Designing a nanobody against a phage ABA sandwich domain-containing protein

This site asks a binder to cover hydrophobic side chains while accommodating the charges and exposed backbone among them, since a polar group stripped of water needs a new partner. The surface is part helix and part loop, and belongs to a phage ABA sandwich domain-containing protein from Pseudomonadota. All structures and outcomes here are computed predictions, and none has been measured.

Target sequence: MTDQELMVLAAKAAGVDFDGHSFIKRDRYSSNVWEPLHDDGEALRLAVTLGMKIATGVVSCRVAHRQTVIEERYPVDPDNNNVPSLETAMPALRRAIVKIAAEIGKNMPD

Starting nanobody: EVQLLESGGGLVQPGGSLRLSCAASGFTFSDYLMSWVRQAPGKGPEWVSGISGGGKIRYYAASVKGRFTISRDNSKNTLYLQMNSLRAEDTAVYYCARTLYDGGRFYYDPRGQGTLVTVSS

The two are predicted to dock like this:
């Protein structure tokens, strides 16, 4: 599943609009680009909104919703003695959250 | 070599209908979100509609929502746009495009010559 497909399905689960160039999250006073693959805040808000369980470990994370579990291994970081770092772990966690959201969206009616 | 071939355009009166087709080759059609983009004379490109690779999720610009319906047939590598209740402002060259994703933004890769839709009294 491509990142494009993940984002489309995750946006469906989150109820987020598409303007032809970006997914847009609107509130009463503003609209903002919604990018949970690249934004820690949007990823965390997505996880909270959809009721995910998050478990972070030393070398991987596990994100769950109901019976669905996604595990993402953290890439090692050459600039951190070839062990995972925050810079490699955060994208992996965002990806696990978006994958769970995409699975929810895949199972929603159109 | 990505190829996209649009067809089905023509001259139609306001309130009329047309169905556009786009034949795709040179890539795995079902892997890509596909879009219709149009360009009116003297104006920049405008995104019209998009459809997911599996065909289940459809998006529409506000200007066409309720009047246009996007669809695809992955067994025939073909994208469609059913245009109803056509208006003069729908006059444009219509291009089918792969939808590309980079850095949280969506971009369009039109490769064909497009098909002209003219809506005129």
């Amino acid at each position: 599943m491509t990142d494009q497909e993940l984002m489309v399905l995750a946006a469906k689960a989150a109820g987020v609009d598409f303007d032809g160039h970006s997914f847009i999250k609107r509130d009463r006073y503003s609209s903002n680009v919604w990018e949970p693959l690249h934004d820690d805040g949007e990823a965390l808000r997505l996880a909270v909104t959809l009721g995910m369980k998050i478990a972070t470990g030393v070398v991987s994370c596990r994100v769950a919703h109901r019976q669905t579990v996604i595990e993402e291994r953290y890439p090692v970081d050459p600039d951190n003695n070839n062990v995972p770092s925050l810079e490699t772990a955060m994208p992996a966690l965002r990806r696990a959250i978006v994958k769970i959201a995409a699975e929810i969206g895949k199972n929603m009616p159109d | 070599e990505v190829q996209l071939l649009e067809s089905g355009g023509g001259l139609v009166q306001p309130g009329g209908s047309l169905r556009l087709s786009c034949a795709a080759s040179g890539f795995t059609f079902s892997d890509y979100l596909m879009s219709w983009v149009r360009q009116a004379p003297g104006k920049g490109p405008e995104w019209v509609s998009g459809i997911s690779g599996g065909g289940k999720i459809r998006y529409y610009a506000a200007s066409v929502k309720g009047r246009f319906t996007i669809s695809r047939d992955n067994s025939k590598n073909t994208l469609y746009l059913q245009m109803n209740s056509l208006r003069a402002e729908d006059t444009a060259v219509y291009y089918c495009a792969r939808t590309l994703y980079d850095g949280g933004r969506f971009y369009y890769d039109p490769r064909g010559q497009g098909t002209l839709v003219t809506v005129s009294s």

Numbering runs sequentially along each chain, with no antibody scheme. Initially, binder L33, T99 and Y101 gather around target Q4, and I57 lies against V8 and K12 on the same target helix. Binder W47, Y59, F106 and Y108 meet the target loop from F18 to F23. Each design mutates the parent sequence, meaning the best so far, and is compared with it.

1. L33V, K56R and Y108K together are expected to help. In CDR1, valine keeps leucine's packing and backbone hydrogen bond with target Q4. In CDR2, arginine turns a glancing contact with target D110 into a salt bridge, although it also approaches the positive K12. In CDR3, lysine retains the hydrogen bond to the target G20 backbone but gives up tyrosine's packing against G20 and H21. No one mutation can be credited, and all three enter the parent sequence.

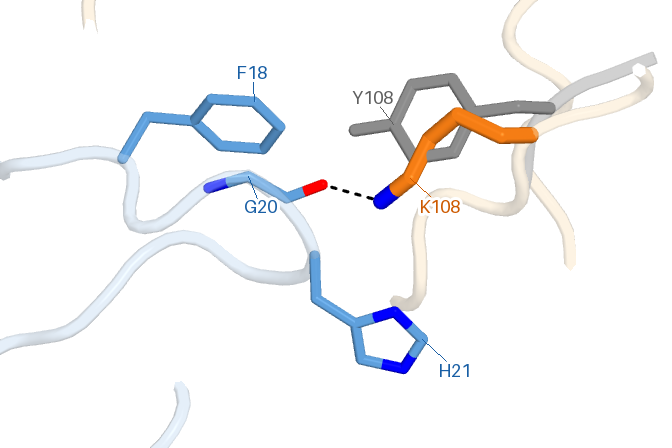
Y108K beside target F18, G20 and H21, with the old side chain gray, the new one orange and target residues blue. In every panel, a dashed line is a polar contact in that particular model; the description keeps to bonds found in a majority of the models.

2. F106Q is expected to hurt badly. The CDR3 phenylalanine sits against target F18, H21 and F23, and with glutamine the nanobody cannot be placed reliably. A flexible polar amide is probably a poor substitute for a flat ring among three aromatic neighbours. F106 stays.

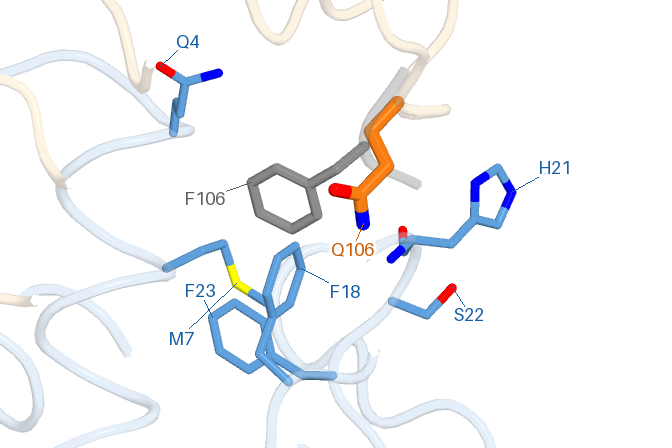
F106Q laid onto the earlier design's pose, with target Q4, M7, F18, H21, S22 and F23.

3. V33H is also expected to hurt severely. The binder's valine rests against target Q4 while its backbone hydrogen-bonds to that residue. Histidine gives no dependable pose to inspect, but the ring may be too bulky or polar for a place that accepts both leucine and valine. The parent sequence is unchanged.

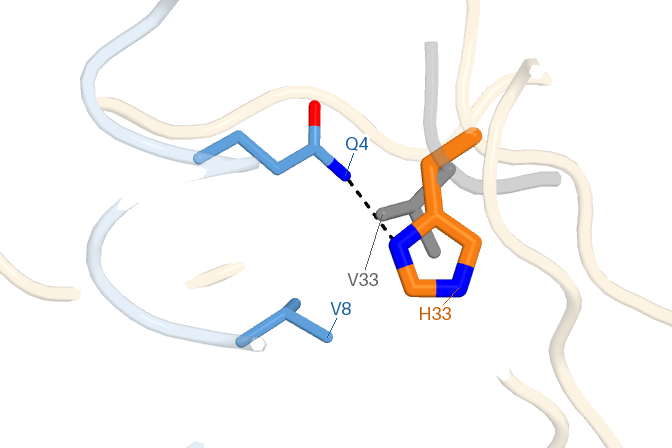
V33H with target Q4 and V8.

4. With G104R, the change is expected to help. Glycine in CDR3 only grazes target E35 and H38, whereas arginine lies against both and forms a salt bridge with E35. The neighbouring binder G103 gains a backbone hydrogen bond to H38, while I57 loses contact with target V8. Pairing with an unused acid and extending the interface plausibly outweigh that loss, and R104 is carried forward.

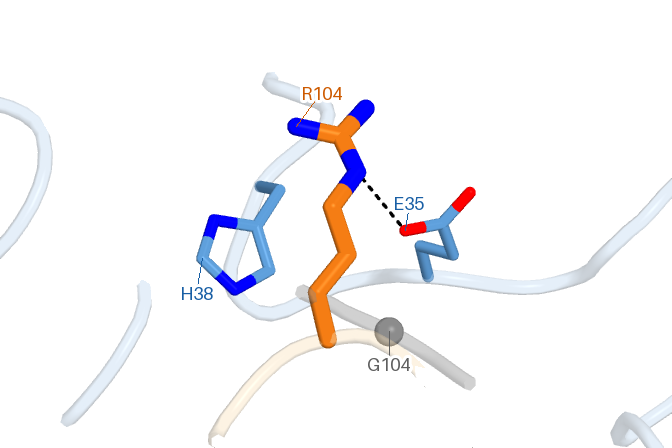
G104R with target E35 and H38.

5. I57W is expected to hurt a great deal. Isoleucine in CDR2 contacts target K12, and the tryptophan design finds no convincing position on the target. The large indole may not fit beside the helix, though that is an inference from size alone. I57 is retained.

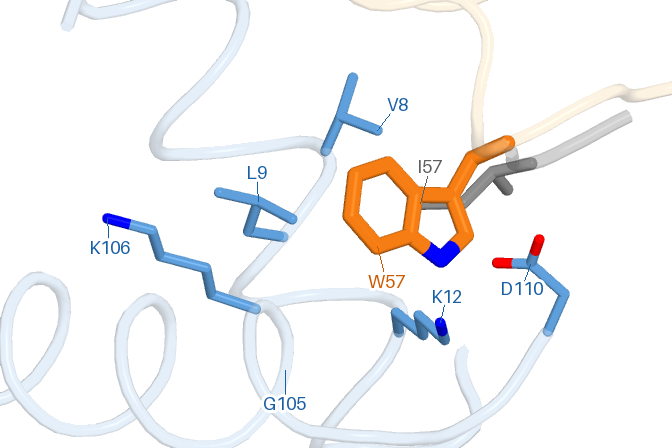
I57W among target V8, L9, K12, G105, K106 and D110.

6. Reverting with R56K is expected to make little difference. Lysine still touches target D110 but loses the salt bridge and arginine's hydrogen bonds to the backbone of target K106 and M108. It also avoids the close approach to target K12, so the effects may cancel. This suggests that R56 was not the main source of the gain in design 1. The parent sequence keeps arginine.

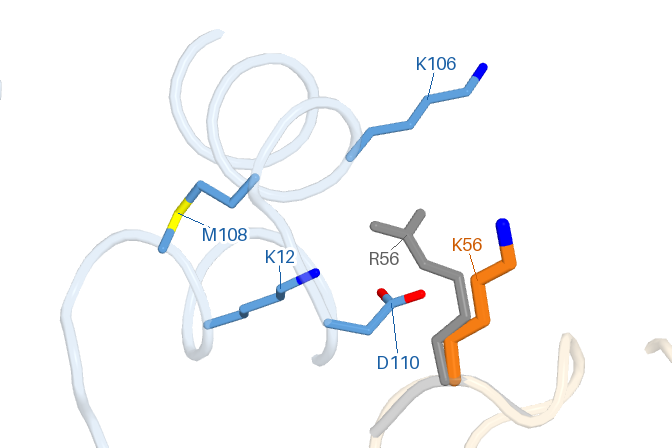
R56K with target K12, K106, M108 and D110.

7. F106N is expected to hurt greatly. Phenylalanine contacts target Q4, F18, H21 and F23, while asparagine holds no consistent contact and the nanobody shifts. Binder Y59, Y101 and G103 lose target F23, D3 and H38 respectively. New contacts from G53 to target E5 and from I57 to target V8 evidently do not compensate. Both amides tried here point to the ring as an anchor, and it stays.

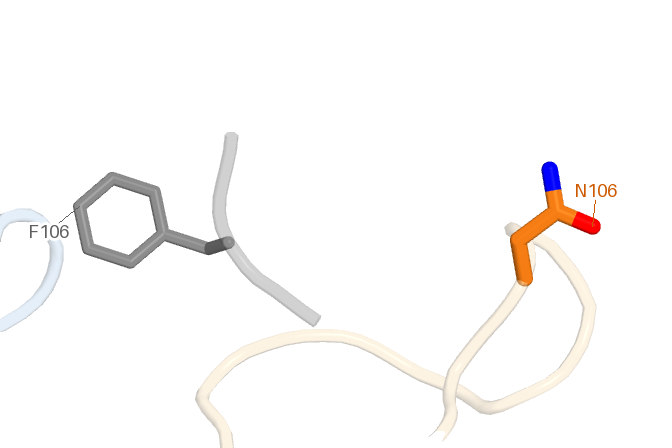
F106N, with the old binder laid onto the new pose.

8. Combining Y32T, L100A and Y101M is expected to hurt badly. In the parent sequence, Y32 and L100 only brush target Q4, while Y101 covers D3, Q4 and M7. Losing that ring is a plausible cause, but the modelled pose is uncertain and the three mutations cannot be separated. None is kept.

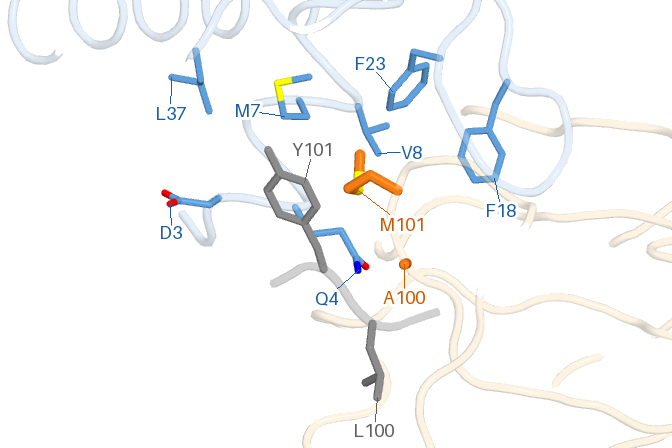
Y101M and L100A laid onto the earlier design's pose, near target residues including D3, Q4 and M7.

9. K108H is expected to help. Histidine preserves the hydrogen bond to the target G20 backbone and loses lysine's bond to target H21, so the contacts alone do not explain the gain. A less flexible, mostly neutral side chain might make the remaining bond at lower cost. H108 joins the parent sequence.

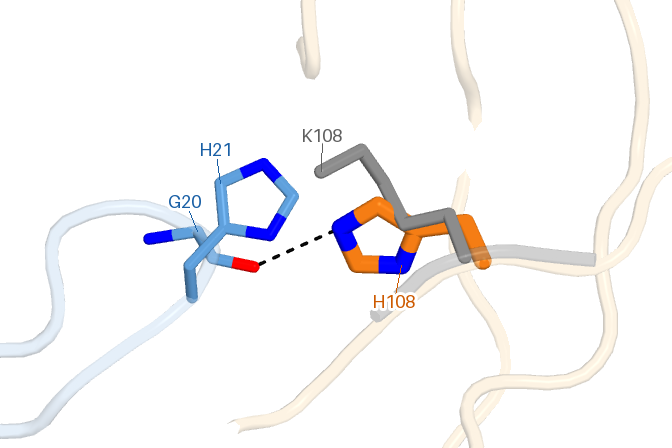
K108H beside target G20 and H21.

10. Y101F is expected neither to help nor to hurt. Phenylalanine covers target D3, Q4 and M7 just as tyrosine does. Since only the hydroxyl is removed, the ring appears to supply what matters here. The parent sequence continues with Y101.

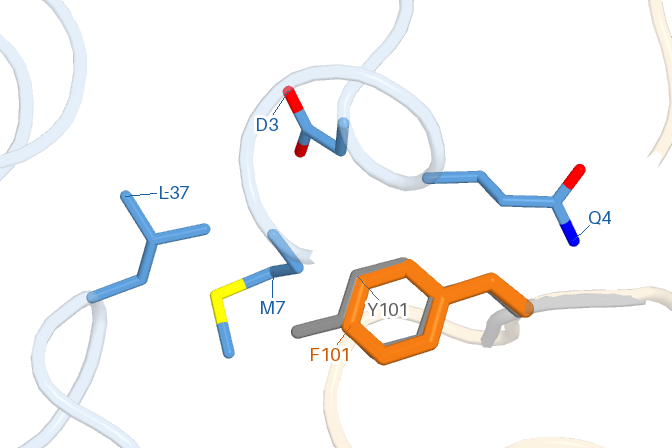
Y101F with target D3, Q4, M7 and L37.

11. The mutation I57F is expected to hurt. Isoleucine now touches target V8 and K12; phenylalanine keeps both and adds L9, and binder R56 no longer sits close to K12. These apparently favorable changes do not account for the outcome. Together with the tryptophan design, it suggests that this helix face suits a compact aliphatic side chain better than a ring. I57 stays.

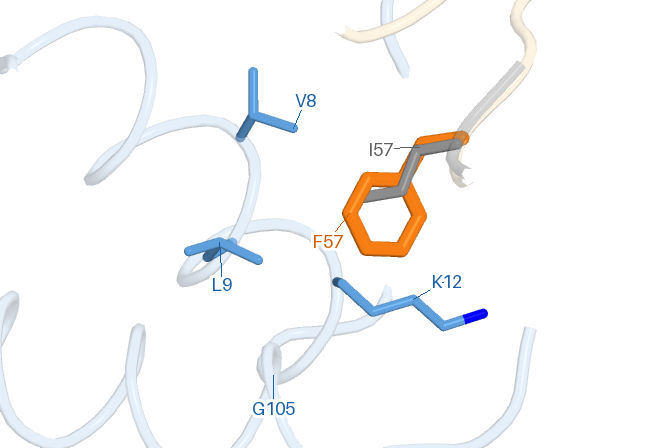
I57F with target V8, L9, K12 and G105.

12. G103R is expected to hurt severely. Glycine's backbone hydrogen bond to target H38 disappears, and arginine finds no lasting partner, although binder R104 gains packing against target E35. Glycine may permit a CDR3 turn that arginine disfavors, and another positive charge beside binder R104 and R105 could add repulsion. The mutation is dropped.

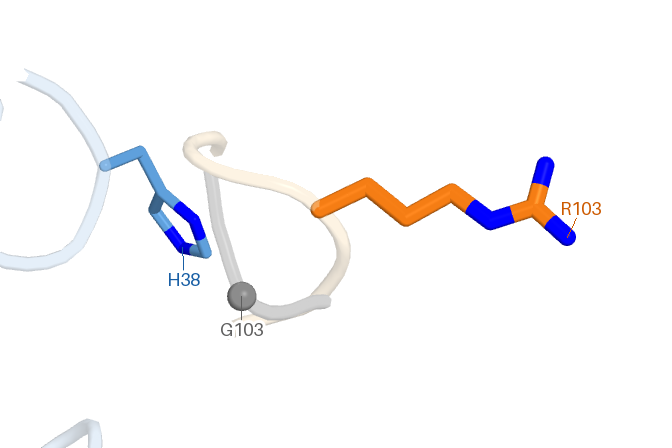
G103R beside target H38.

13. Y101N is expected to hurt by a wide margin. Asparagine still reaches target Q4 but leaves D3 and M7, and binder V33 and T99 both lose their backbone hydrogen bonds to Q4. Contacts appear between G53 and target E5 and between I57 and target L9, without rescuing the design. The ring seems both to cover the helix and to hold nearby backbone in register, so Y101 remains.

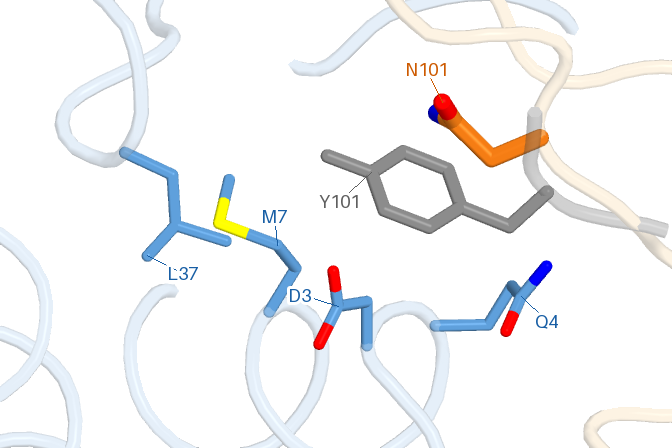
Y101N with target D3, Q4, M7 and L37.

14. Together, R56N, Y101V and R104Y are expected to hurt badly. N56 replaces the salt bridge to target D110 with a hydrogen bond, and Y104 lies against target V33 and E35 with no charge pairing. V101 touches only target Q4, and the binder's V33 and T99 again lose their bonds to it. The resemblance to design 13 makes position 101 a suspect, though the other mutations may contribute. All three are discarded.

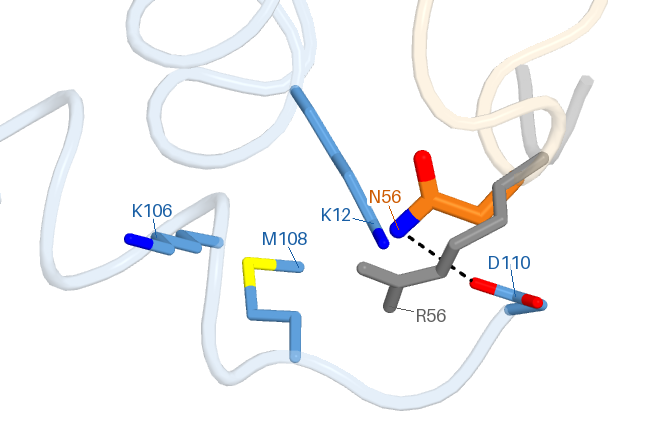
R56N with target K12, K106, M108 and D110.

15. On its own, L100T is expected to hurt. Both side chains make only marginal contact with target Q4, and binder F106 gains a contact with target V8, so the interface offers no clear explanation. Leucine may instead support the shape of CDR3 from within the nanobody. It is retained.

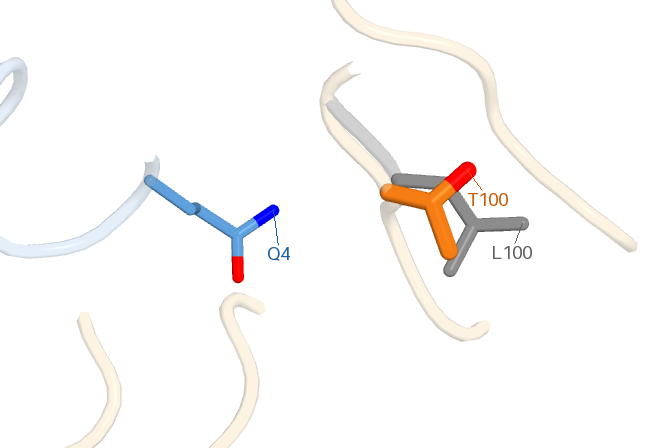
L100T beside target Q4.

16. R56P, Y59E and L100D in combination are expected to hurt greatly. Proline loses arginine's contacts with the target's C-terminal end, E59 touches target V8 in place of F18 and F23, and D100 remains peripheral to Q4. Binder V33 loses its bond to Q4, W47 loses target D19, and I57 trades target K12 for L9, while R104 gains packing against E35. A carboxylate probably suits the phenylalanine pair poorly, but the blame cannot be apportioned. The parent sequence stands.

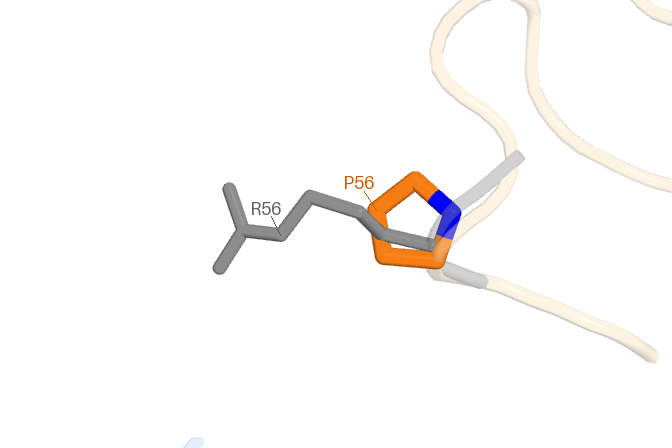
R56P, with the old binder laid onto the new pose.

The best overall is design 9, which differs from the start by L33V, K56R, G104R and Y108H. It is predicted to be far better than the starting nanobody, and its interface is modelled with confidence.

Final nanobody: EVQLLESGGGLVQPGGSLRLSCAASGFTFSDYVMSWVRQAPGKGPEWVSGISGGGRIRYYAASVKGRFTISRDNSKNTLYLQMNSLRAEDTAVYYCARTLYDGRRFYHDPRGQGTLVTVSS

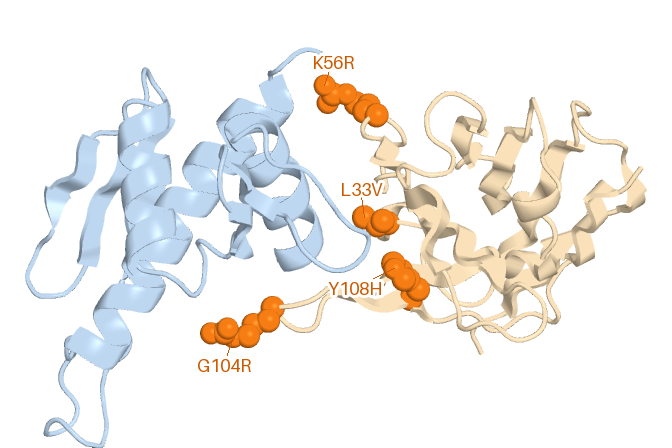
The whole final complex, with the target pale blue, the binder pale orange and side chains that differ from the start as orange spheres.

For this target, the predictions favor two aromatic anchors in CDR3. Binder F106 meets target Q4, F18, H21 and F23, while tyrosine or phenylalanine at 101 covers D3, Q4 and M7. Around them, the backbones of binder V33 and T99 hydrogen-bond to target Q4, and I57 lies against V8 and K12. Binder W47 and Y59 also cover the target's aromatic loop, though neither is tested alone.

At the edges, the predictions favor arginine at binder position 104 to pair with target E35, glycine at 103 for the backbone bond to target H38, and histidine over lysine at 108 opposite target G20. Arginine and lysine do about equally well at 56, facing target D110, and leucine is preferred to threonine at 100 despite scant contact. They disfavor polar amides in place of either anchor, histidine at 33, arginine at 103 and aromatic rings at 57, even when a ring touches more of the target.